Scientist: The starting design is a 93-residue minibinder against an NADPH-dependent FMN reductase-like domain-containing protein from Fusarium.

Target: MSVAKSIALITTSTRKSRVGPHITNVINEIITGDADAVKNTKISLVDVADFNLPVFDEAIMPAMVPSKGSFTQPHSIAWSAEISKYDGYIFVIPEYNHGLAGGTKNAIDFLYNELVGKGAMIVSYGIFGGLKASEQLDGTLKGMKLNVVDTRPALAFHGNVSADLWLAGEGKLGDDTRKDILTASPTILQAFGELKDLVEKQEPRETVQSAA

Starting design: SLEEVLEAFEEVEKLLNKVSKKIFDNHKKFSSKDFDELRSDFEELLFEFMASQLEFAKGIAGGDLDEEEIMEELEDIKKKLKKLMKKVNKLLQ

The predicted pose of the binder on its target:
Amino acid sequence: MSVAKSIALITTSTRKSRVGPHITNVINEIITGDADAVKNTKISLVDVADFNLPVFDEAIMPAMVPSKGSFTQPHSIAWSAEISKYDGYIFVIPEYNHGLAGGTKNAIDFLYNELVGKGAMIVSYGIFGGLKASEQLDGTLKGMKLNVVDTRPALAFHGNVSADLWLAGEGKLGDDTRKDILTASPTILQAFGELKDLVEKQEPRETVQSAA
Amino acid sequence: SLEEVLEAFEEVEKLLNKVSKKIFDNHKKFSSKDFDELRSDFEELLFEFMASQLEFAKGIAGGDLDEEEIMEELEDIKKKLKKLMKKVNKLLQ
């Protein structure tokens, strides 16, 4: 019987008033509410906003950090330490301006070796499901040598799009959008199953990564 | 009347929800260029509608609501949404 795999469920939005944590909570409800899905895993909620990351400000590129080295600033060390706890990741991402949100990408810019060879699942959200942001993060993570789950759930705001947008601006999740997210439960559970398969097949991370 | 304005808001809101759902549910059937154009067209109308909602709220609070102007705005948005839905349906043929 293997030790339970640790998976981070990451809220990547960093706006002051934001719906991201609520969407993350619904995803957590879906996964942990299915005993077979969550079996032999431990899900930890991680909020990028708690780490107060400035726009990437380190002296060297992330890929040039030695595998047993680190950046030097306290925010970089704290973020790396948190991310390093996990065997796999679920990135919950907004779409701003037809693309990957700056706060999401910025959090990724502080990392490289922490993520190499690890499984990742992407869940995007927005008026049209965050499809552009999802595609961009998929390409980014694959270039960083993560194993990205093929199923990428896209959570659209269809129930009452204007009312839910007003609520989202207040950092609230509307009931109609919550219902729409719940209809995506099969897709979210499928993606999570794929993530578990990837995580179970991973080699222990000892990969040295350099700019060469 | 105020009741007519409220009914118009509800009618346009329902149409917005139908159009957005149709575009998203069928997104894989559109070319990337067509999908980008459809979502841009929809978002413009959505933001015009939300601007009308804000003007309505301000007019109620200030006691100076221009009901005729808001009705014209909502009818224009409704007409454009119906045209957008026809465009969506044509692309799905």

How does it sit?

Colleague: Every structure and binding effect here is a computed prediction, never a measurement. Two binder helices make the contacts. From helix 1, S20, I23 and F24 surround the target's loop residue F128, while E13 and N17 hydrogen-bond to its G159 to S162 stretch. From helix 2, D36 and R39 form salt bridges with target K132 and E95, and F42 also meets F128. Farther along, binder L46, M50 and Q53 follow the target helix carrying V161, L165 and W166. Each variant is compared with the parent, the best design so far.

Scientist: What does D36Y/E43W do?

Colleague: It ranks about level with the parent. Binder Y36 gives up the salt bridge to target K132 and leans against that lysine and H98. Binder W43 reaches target I127 and L165, where the glutamate only grazed H98 and F128. New nonpolar contact may offset the lost charge pair. Neither swap is kept.

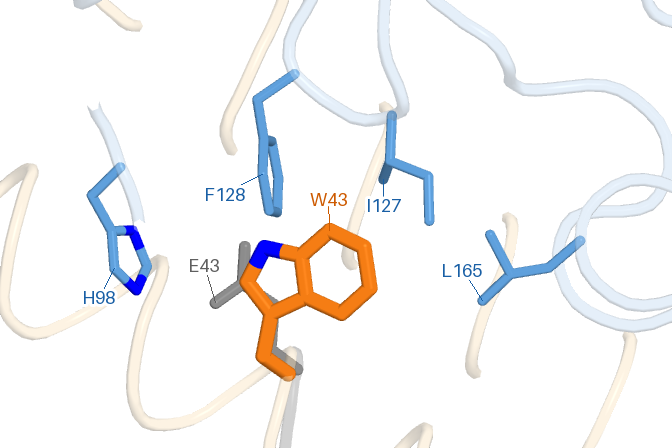
E43W near target H98, I127, F128 and L165, with the old side chain gray, the new one orange and the target's residues blue. Here and below, any dashes link polar atoms that lie close in one sampled model; only those that persist from model to model count as bonds in the text.

Scientist: And S20Y/D64N?

Colleague: The modelled interaction is essentially unchanged, so the parent stays. Binder S20 met only target F128, whereas tyrosine spreads across I127, F128, F157, H158 and V161 and hydrogen-bonds to the backbone of I127 and F157. Meanwhile binder N17 loses its bond to target G159, and binder F24 leaves L131. Position 64, in a binder loop, has no lasting contact either way. More contacts need not mean a higher rank.

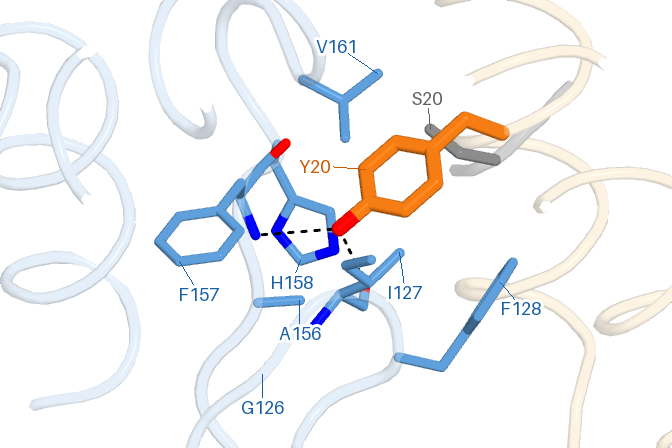
S20Y among target I127, F128, F157, H158 and V161.

Scientist: How about L16D/D36E?

Colleague: The calculation has no real preference, and the swaps are dropped. Binder position 16 stays clear of the target before and after. The longer E36 keeps the salt bridge to target K132 and adds a hydrogen bond to H98, so either acid seems to fit here.

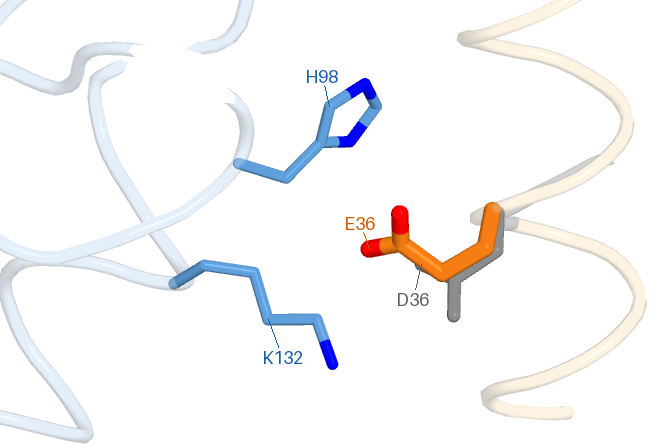
D36E beside target H98 and K132.

Scientist: What happens with F35Y/D36Y, both in helix 2?

Colleague: That variant ranks lower. Binder F35 rested against target L131, but Y35 shifts to K132, and Y36 meets H98 with no salt bridge. Since D36Y was tolerated earlier, suspicion falls on adding a hydroxyl beside a leucine, though neighboring tyrosines may also suit each other poorly.

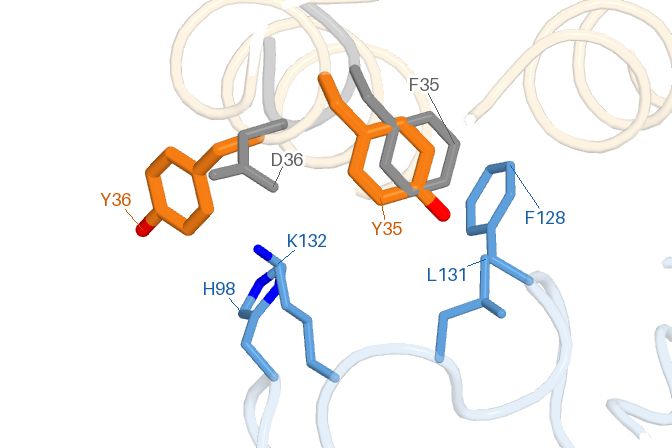
F35Y and D36Y with target H98, F128, L131 and K132.

Scientist: And D36N/F49L?

Colleague: No appreciable change in binding is predicted. Binder N36 replaces the salt bridge with a hydrogen bond to target K132, and the smaller L49 only skims target S162. Neither the charge at 36 nor the ring at 49 looks essential in this setting. We still have the starting design as parent.

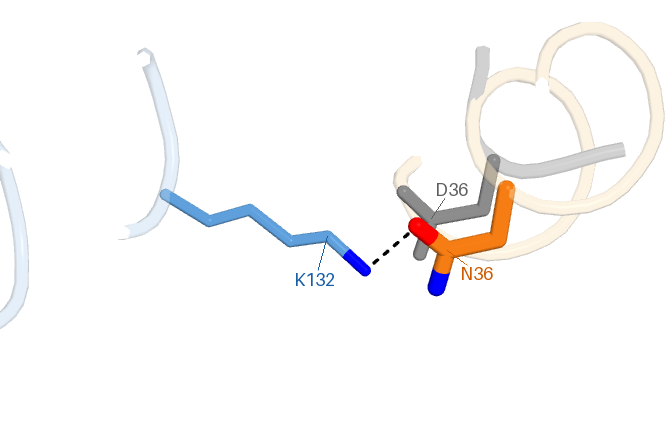
D36N next to target K132.

Scientist: What about D36M/F42H?

Colleague: The modelled interaction gets weaker. Binder M36 loses target K132 and hardly reaches H98. Binder H42 still lies against target F128, but it is smaller and more polar than phenylalanine. Poorer ring contact, the lack of any partner for K132, or both could be responsible.

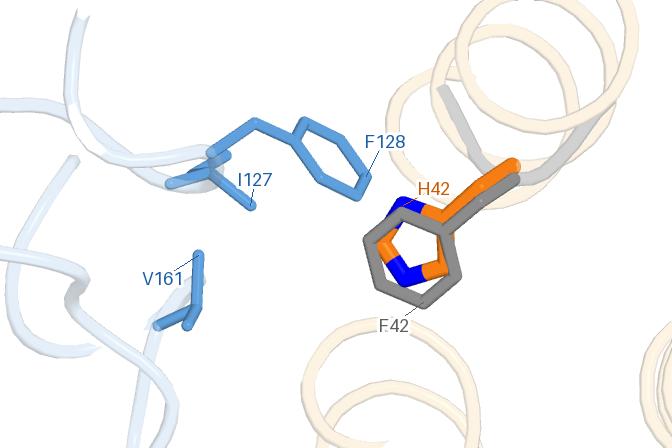
F42H near target I127, F128 and V161.

Scientist: How does E13N/S20Y/L54W fare?

Colleague: It is predicted to strengthen binding, and it becomes the parent. Binder N13 hydrogen-bonds to target N160 as well as S162. Binder Y20 again lies along the target loops, bonding to the I127 and F157 backbone. Binder L54 had no stable contact, but the larger W54 reaches target W166, extending the aromatic interface. S20Y brought no gain alongside D64N, so the benefit may come from the other swaps or from the combination.

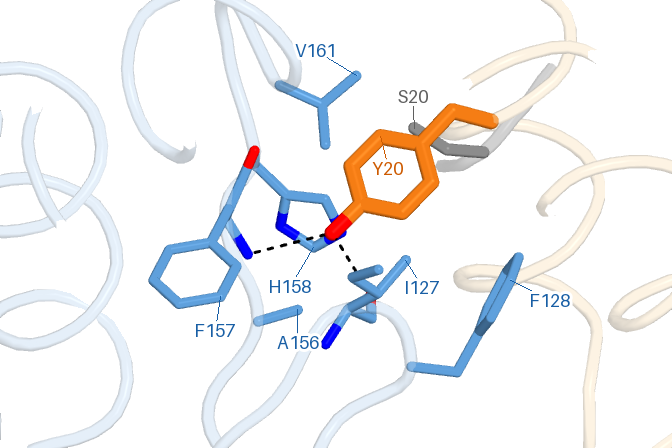
S20Y with target I127, F128, F157, H158 and V161.

Scientist: From that parent, what does H27I/S32K do?

Colleague: The calculation disfavors it. Binder I27 keeps the histidine's contact with target L131, and binder K32, at a position previously out of contact, just brushes target E135. Elsewhere, binder R39 comes close to target K132, a potentially repulsive pairing, and binder F24 loses G129. Those shifts may matter, but the cause is unclear.

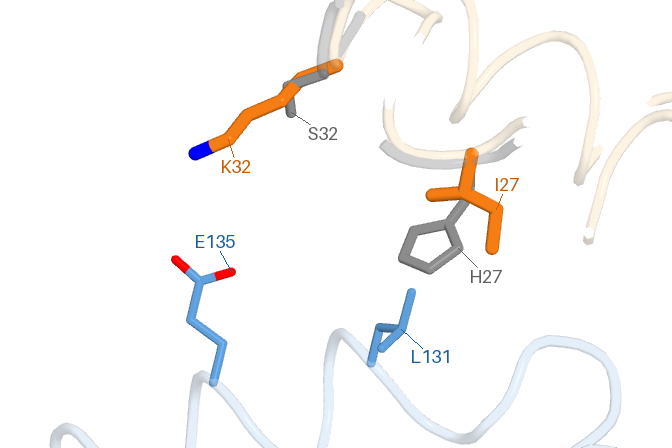
H27I and S32K with target L131 and E135.

Scientist: And H27V/L46F/M50T?

Colleague: It ranks far lower, and no reliable bound arrangement emerges, so only the old contacts can guide us. Binder H27 met target L131, L46 nestled among target I127, V161, S162 and L165, and M50 reached L165 and W166. A ring at 46 may crowd that site, while threonine is short and polar. Valine and threonine also branch near the backbone, which helices tend to dislike.

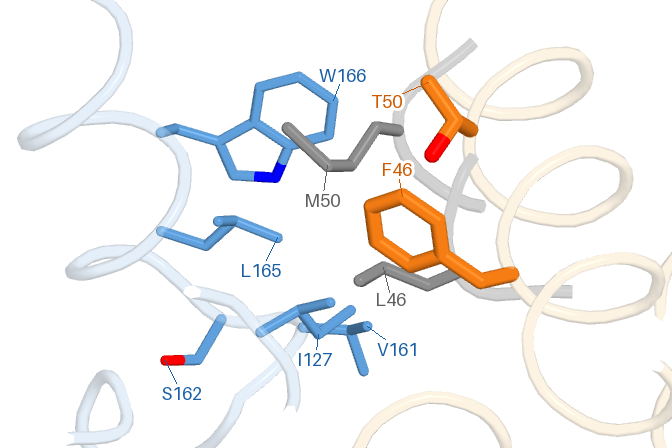
L46F and M50T with target I127, V161, S162, L165 and W166.

Scientist: What comes of R39N/F42N?

Colleague: Binding is predicted to weaken sharply, and the binder's placement becomes uncertain. In the parent, binder R39 pairs with target E95, and both it and F42 lie against target F128. Short, polar asparagines would probably leave that ring poorly covered and might not reach E95.

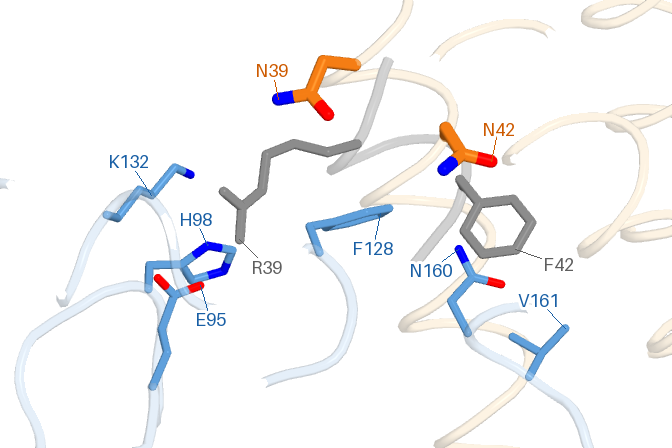
R39N and F42N with target E95, H98, F128 and K132.

Scientist: How about E43W/L46W/Q53N?

Colleague: This is strongly disfavored by the calculation, with no trustworthy complex to inspect. Binder E43 had hydrogen-bonded to target H98, and Q53 to W166, which asparagine may be too short to reach. E43W was tolerated in the earlier parent, so a bulky tryptophan in place of the closely surrounded L46 is a likelier problem, though nothing isolates it.

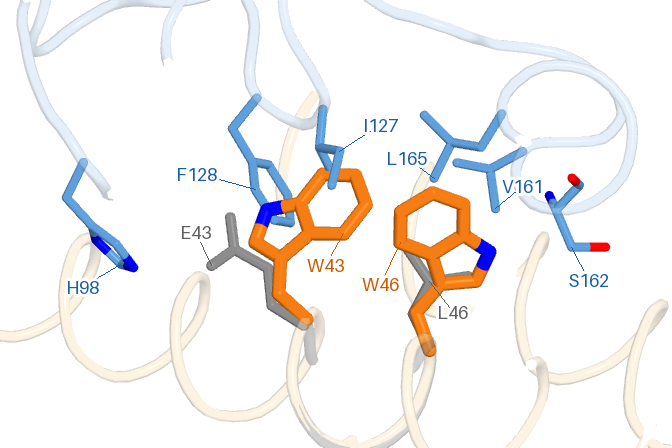
L46W and E43W overlaid on the parent's pose, near target H98, I127, V161 and L165.

Scientist: And F35Y/L46I?

Colleague: The modelled interaction gets much weaker. Binder Y35 nearly loses the hold that phenylalanine had on target F128 and L131. Binder I46 retains target V161, S162 and L165 but loses I127, as does the neighboring binder F47. Isoleucine is the same size as leucine, so branching may matter here, although F35Y has now appeared in two lower-ranked variants.

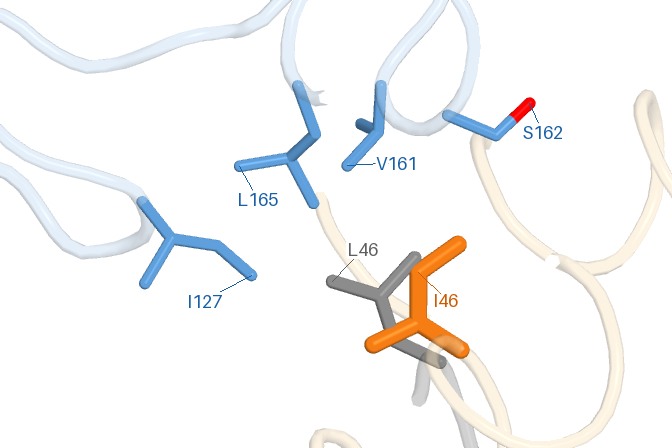
L46I among target I127, V161, S162 and L165.

Scientist: What does I23L/M50L do?

Colleague: It falls far below the parent in rank. Binder L23 still meets target F128. Binder L50 keeps target S162 and W166 but loses L165, and binder F47 comes away from I127. Methionine's long, flexible chain may span that helix face better, but these modest contact changes don't fully explain so large a drop.

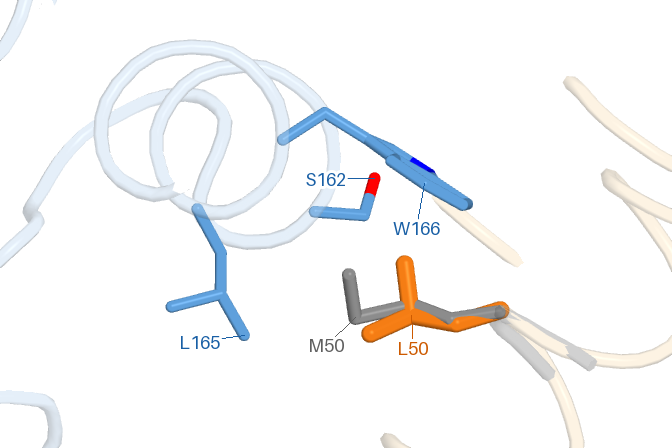
M50L beside target S162, L165 and W166.

Scientist: And D25Q/F42I/Q53T?

Colleague: Much weaker binding is predicted, and the model finds no dependable placement. Binder D25 only grazed target H158, so it had little contact to lose. More plausibly, I42 cannot reproduce the phenylalanine's broad contact with target F128, or T53 falls short of the hydrogen bond to W166.

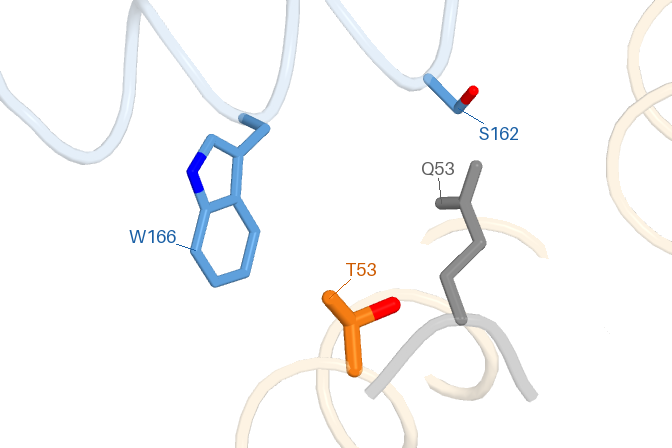
Q53T near target S162 and W166.

Scientist: What about F35L/E43D/F49L?

Colleague: The calculation disfavors it heavily. All three side chains shrink. Binder L35 loses target F128 and L131, D43 loses the hydrogen bond to target H98, and L49 scarcely reaches S162. Binder L46 and F47 also let go of target I127. F49L was tolerated before, which points toward 35 or 43, or toward small losses adding up.

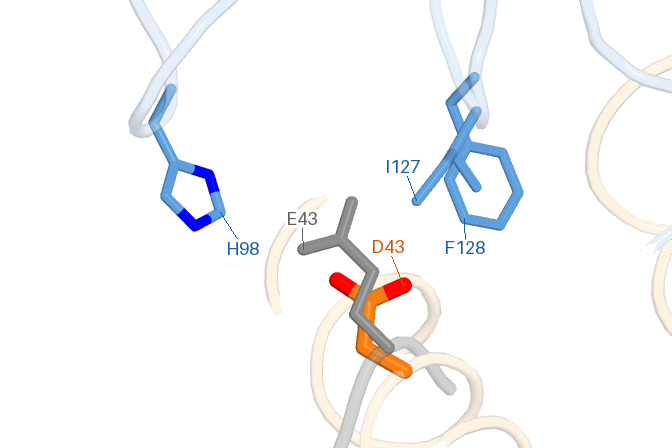
E43D near target H98, I127 and F128.

Scientist: How does N17L/Y20W/M50V come out?

Colleague: Its rank is much lower. Binder L17 meets target H158, but its side chain cannot make the asparagine's hydrogen bond to the V161 backbone. Binder W20 keeps the backbone bond to target I127 but loses the one to F157, along with contact with V161. Binder V50 retains only target L165. Greater hydrophobicity in helix 1 evidently doesn't make up for these combined losses.

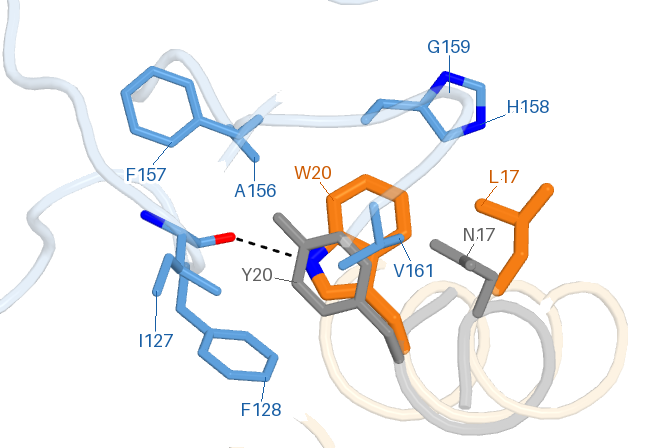
Y20W and N17L with target I127, F128, F157, H158 and V161.

Scientist: And L16E/I23N/H27N, all in helix 1?

Colleague: The modelled interaction weakens greatly, leaving no convincing bound structure. In this parent, binder L16, I23 and H27 rest against target V161, F128 and L131 respectively. Those partners are all nonpolar, so burying an acid and two amides against them would probably cost hydration without offering hydrogen bonds in return.

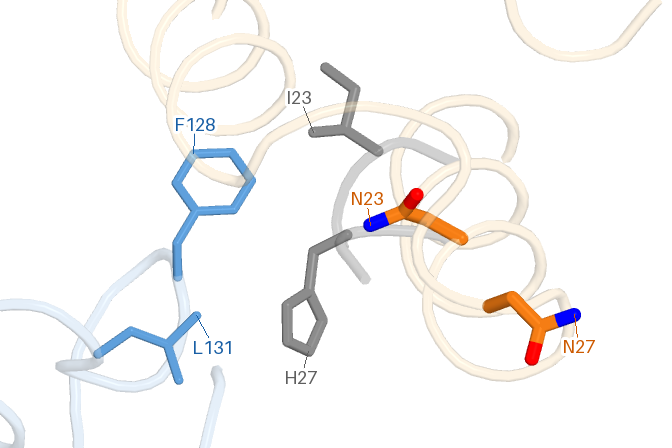
I23N and H27N overlaid on the parent's pose, beside target F128 and L131.

Scientist: What happens with F24K/R39Q?

Colleague: The calculation favors it, and it becomes the parent. Binder K24 gives up the phenylalanine's contacts with target G129, L131 and H158, but stays against F128 and A156 and adds a hydrogen bond to the F157 backbone. Lysine can lay its carbon chain against a ring while its tip makes a polar contact. Binder Q39 turns the salt bridge with target E95 into a hydrogen bond and still meets F128. It also removes a positive charge near target K132, which may help, and it reaches farther than the asparagine tried there. The two swaps share the credit.

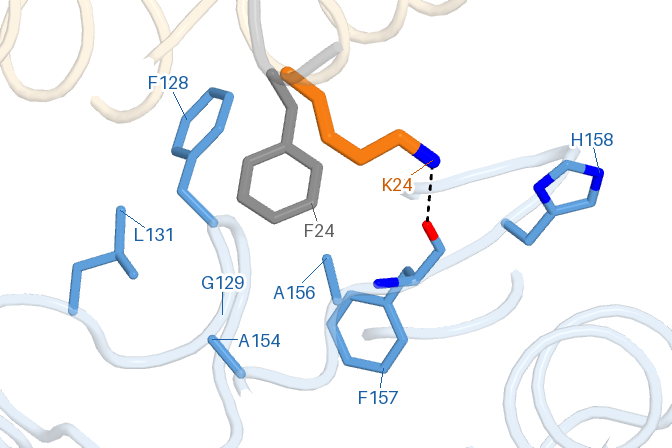
F24K with target F128, G129, L131, A156, F157 and H158.

Scientist: Which design is best overall?

Colleague: The one carrying E13N/S20Y/F24K/R39Q/L54W. It ranks far higher than the start, and its interface is confidently predicted.

Final design: SLEEVLEAFEEVNKLLNKVYKKIKDNHKKFSSKDFDELQSDFEELLFEFMASQWEFAKGIAGGDLDEEEIMEELEDIKKKLKKLMKKVNKLLQ

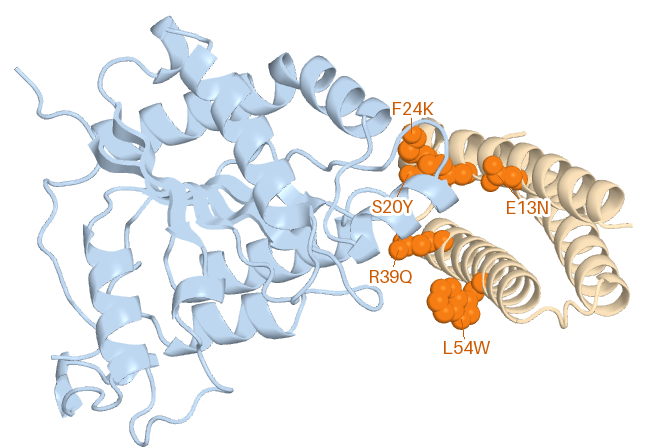
The whole final complex, with the target pale blue, the binder pale orange and the side chains that differ from the start as orange spheres.

Scientist: So what does this target want from a binder?

Colleague: The predictions favor close nonpolar contact in two areas. Around target F128 and L131, they favor binder I23, H27, F35 and F42. Along target I127 and the helix from V161 to W166, they favor leucine at binder 46, methionine at 50 and glutamine at 53, with W54 extending the contact.

They also favor side chains with the reach to hydrogen-bond: binder N13 and N17 to the target's N160 to S162 stretch, Y20 and K24 to its loop backbone, and Q39 to E95. Salt bridges look negotiable, since binder 36 tolerates several residues that stay in touch with target K132.

The predictions argue against smaller or more polar residues at binder 35 and 42, bulkier or differently branched ones at 46, shorter ones at 50 and 53, and small polar groups facing the target's nonpolar side chains. Every variant changed several positions, so these preferences are inferred from combinations.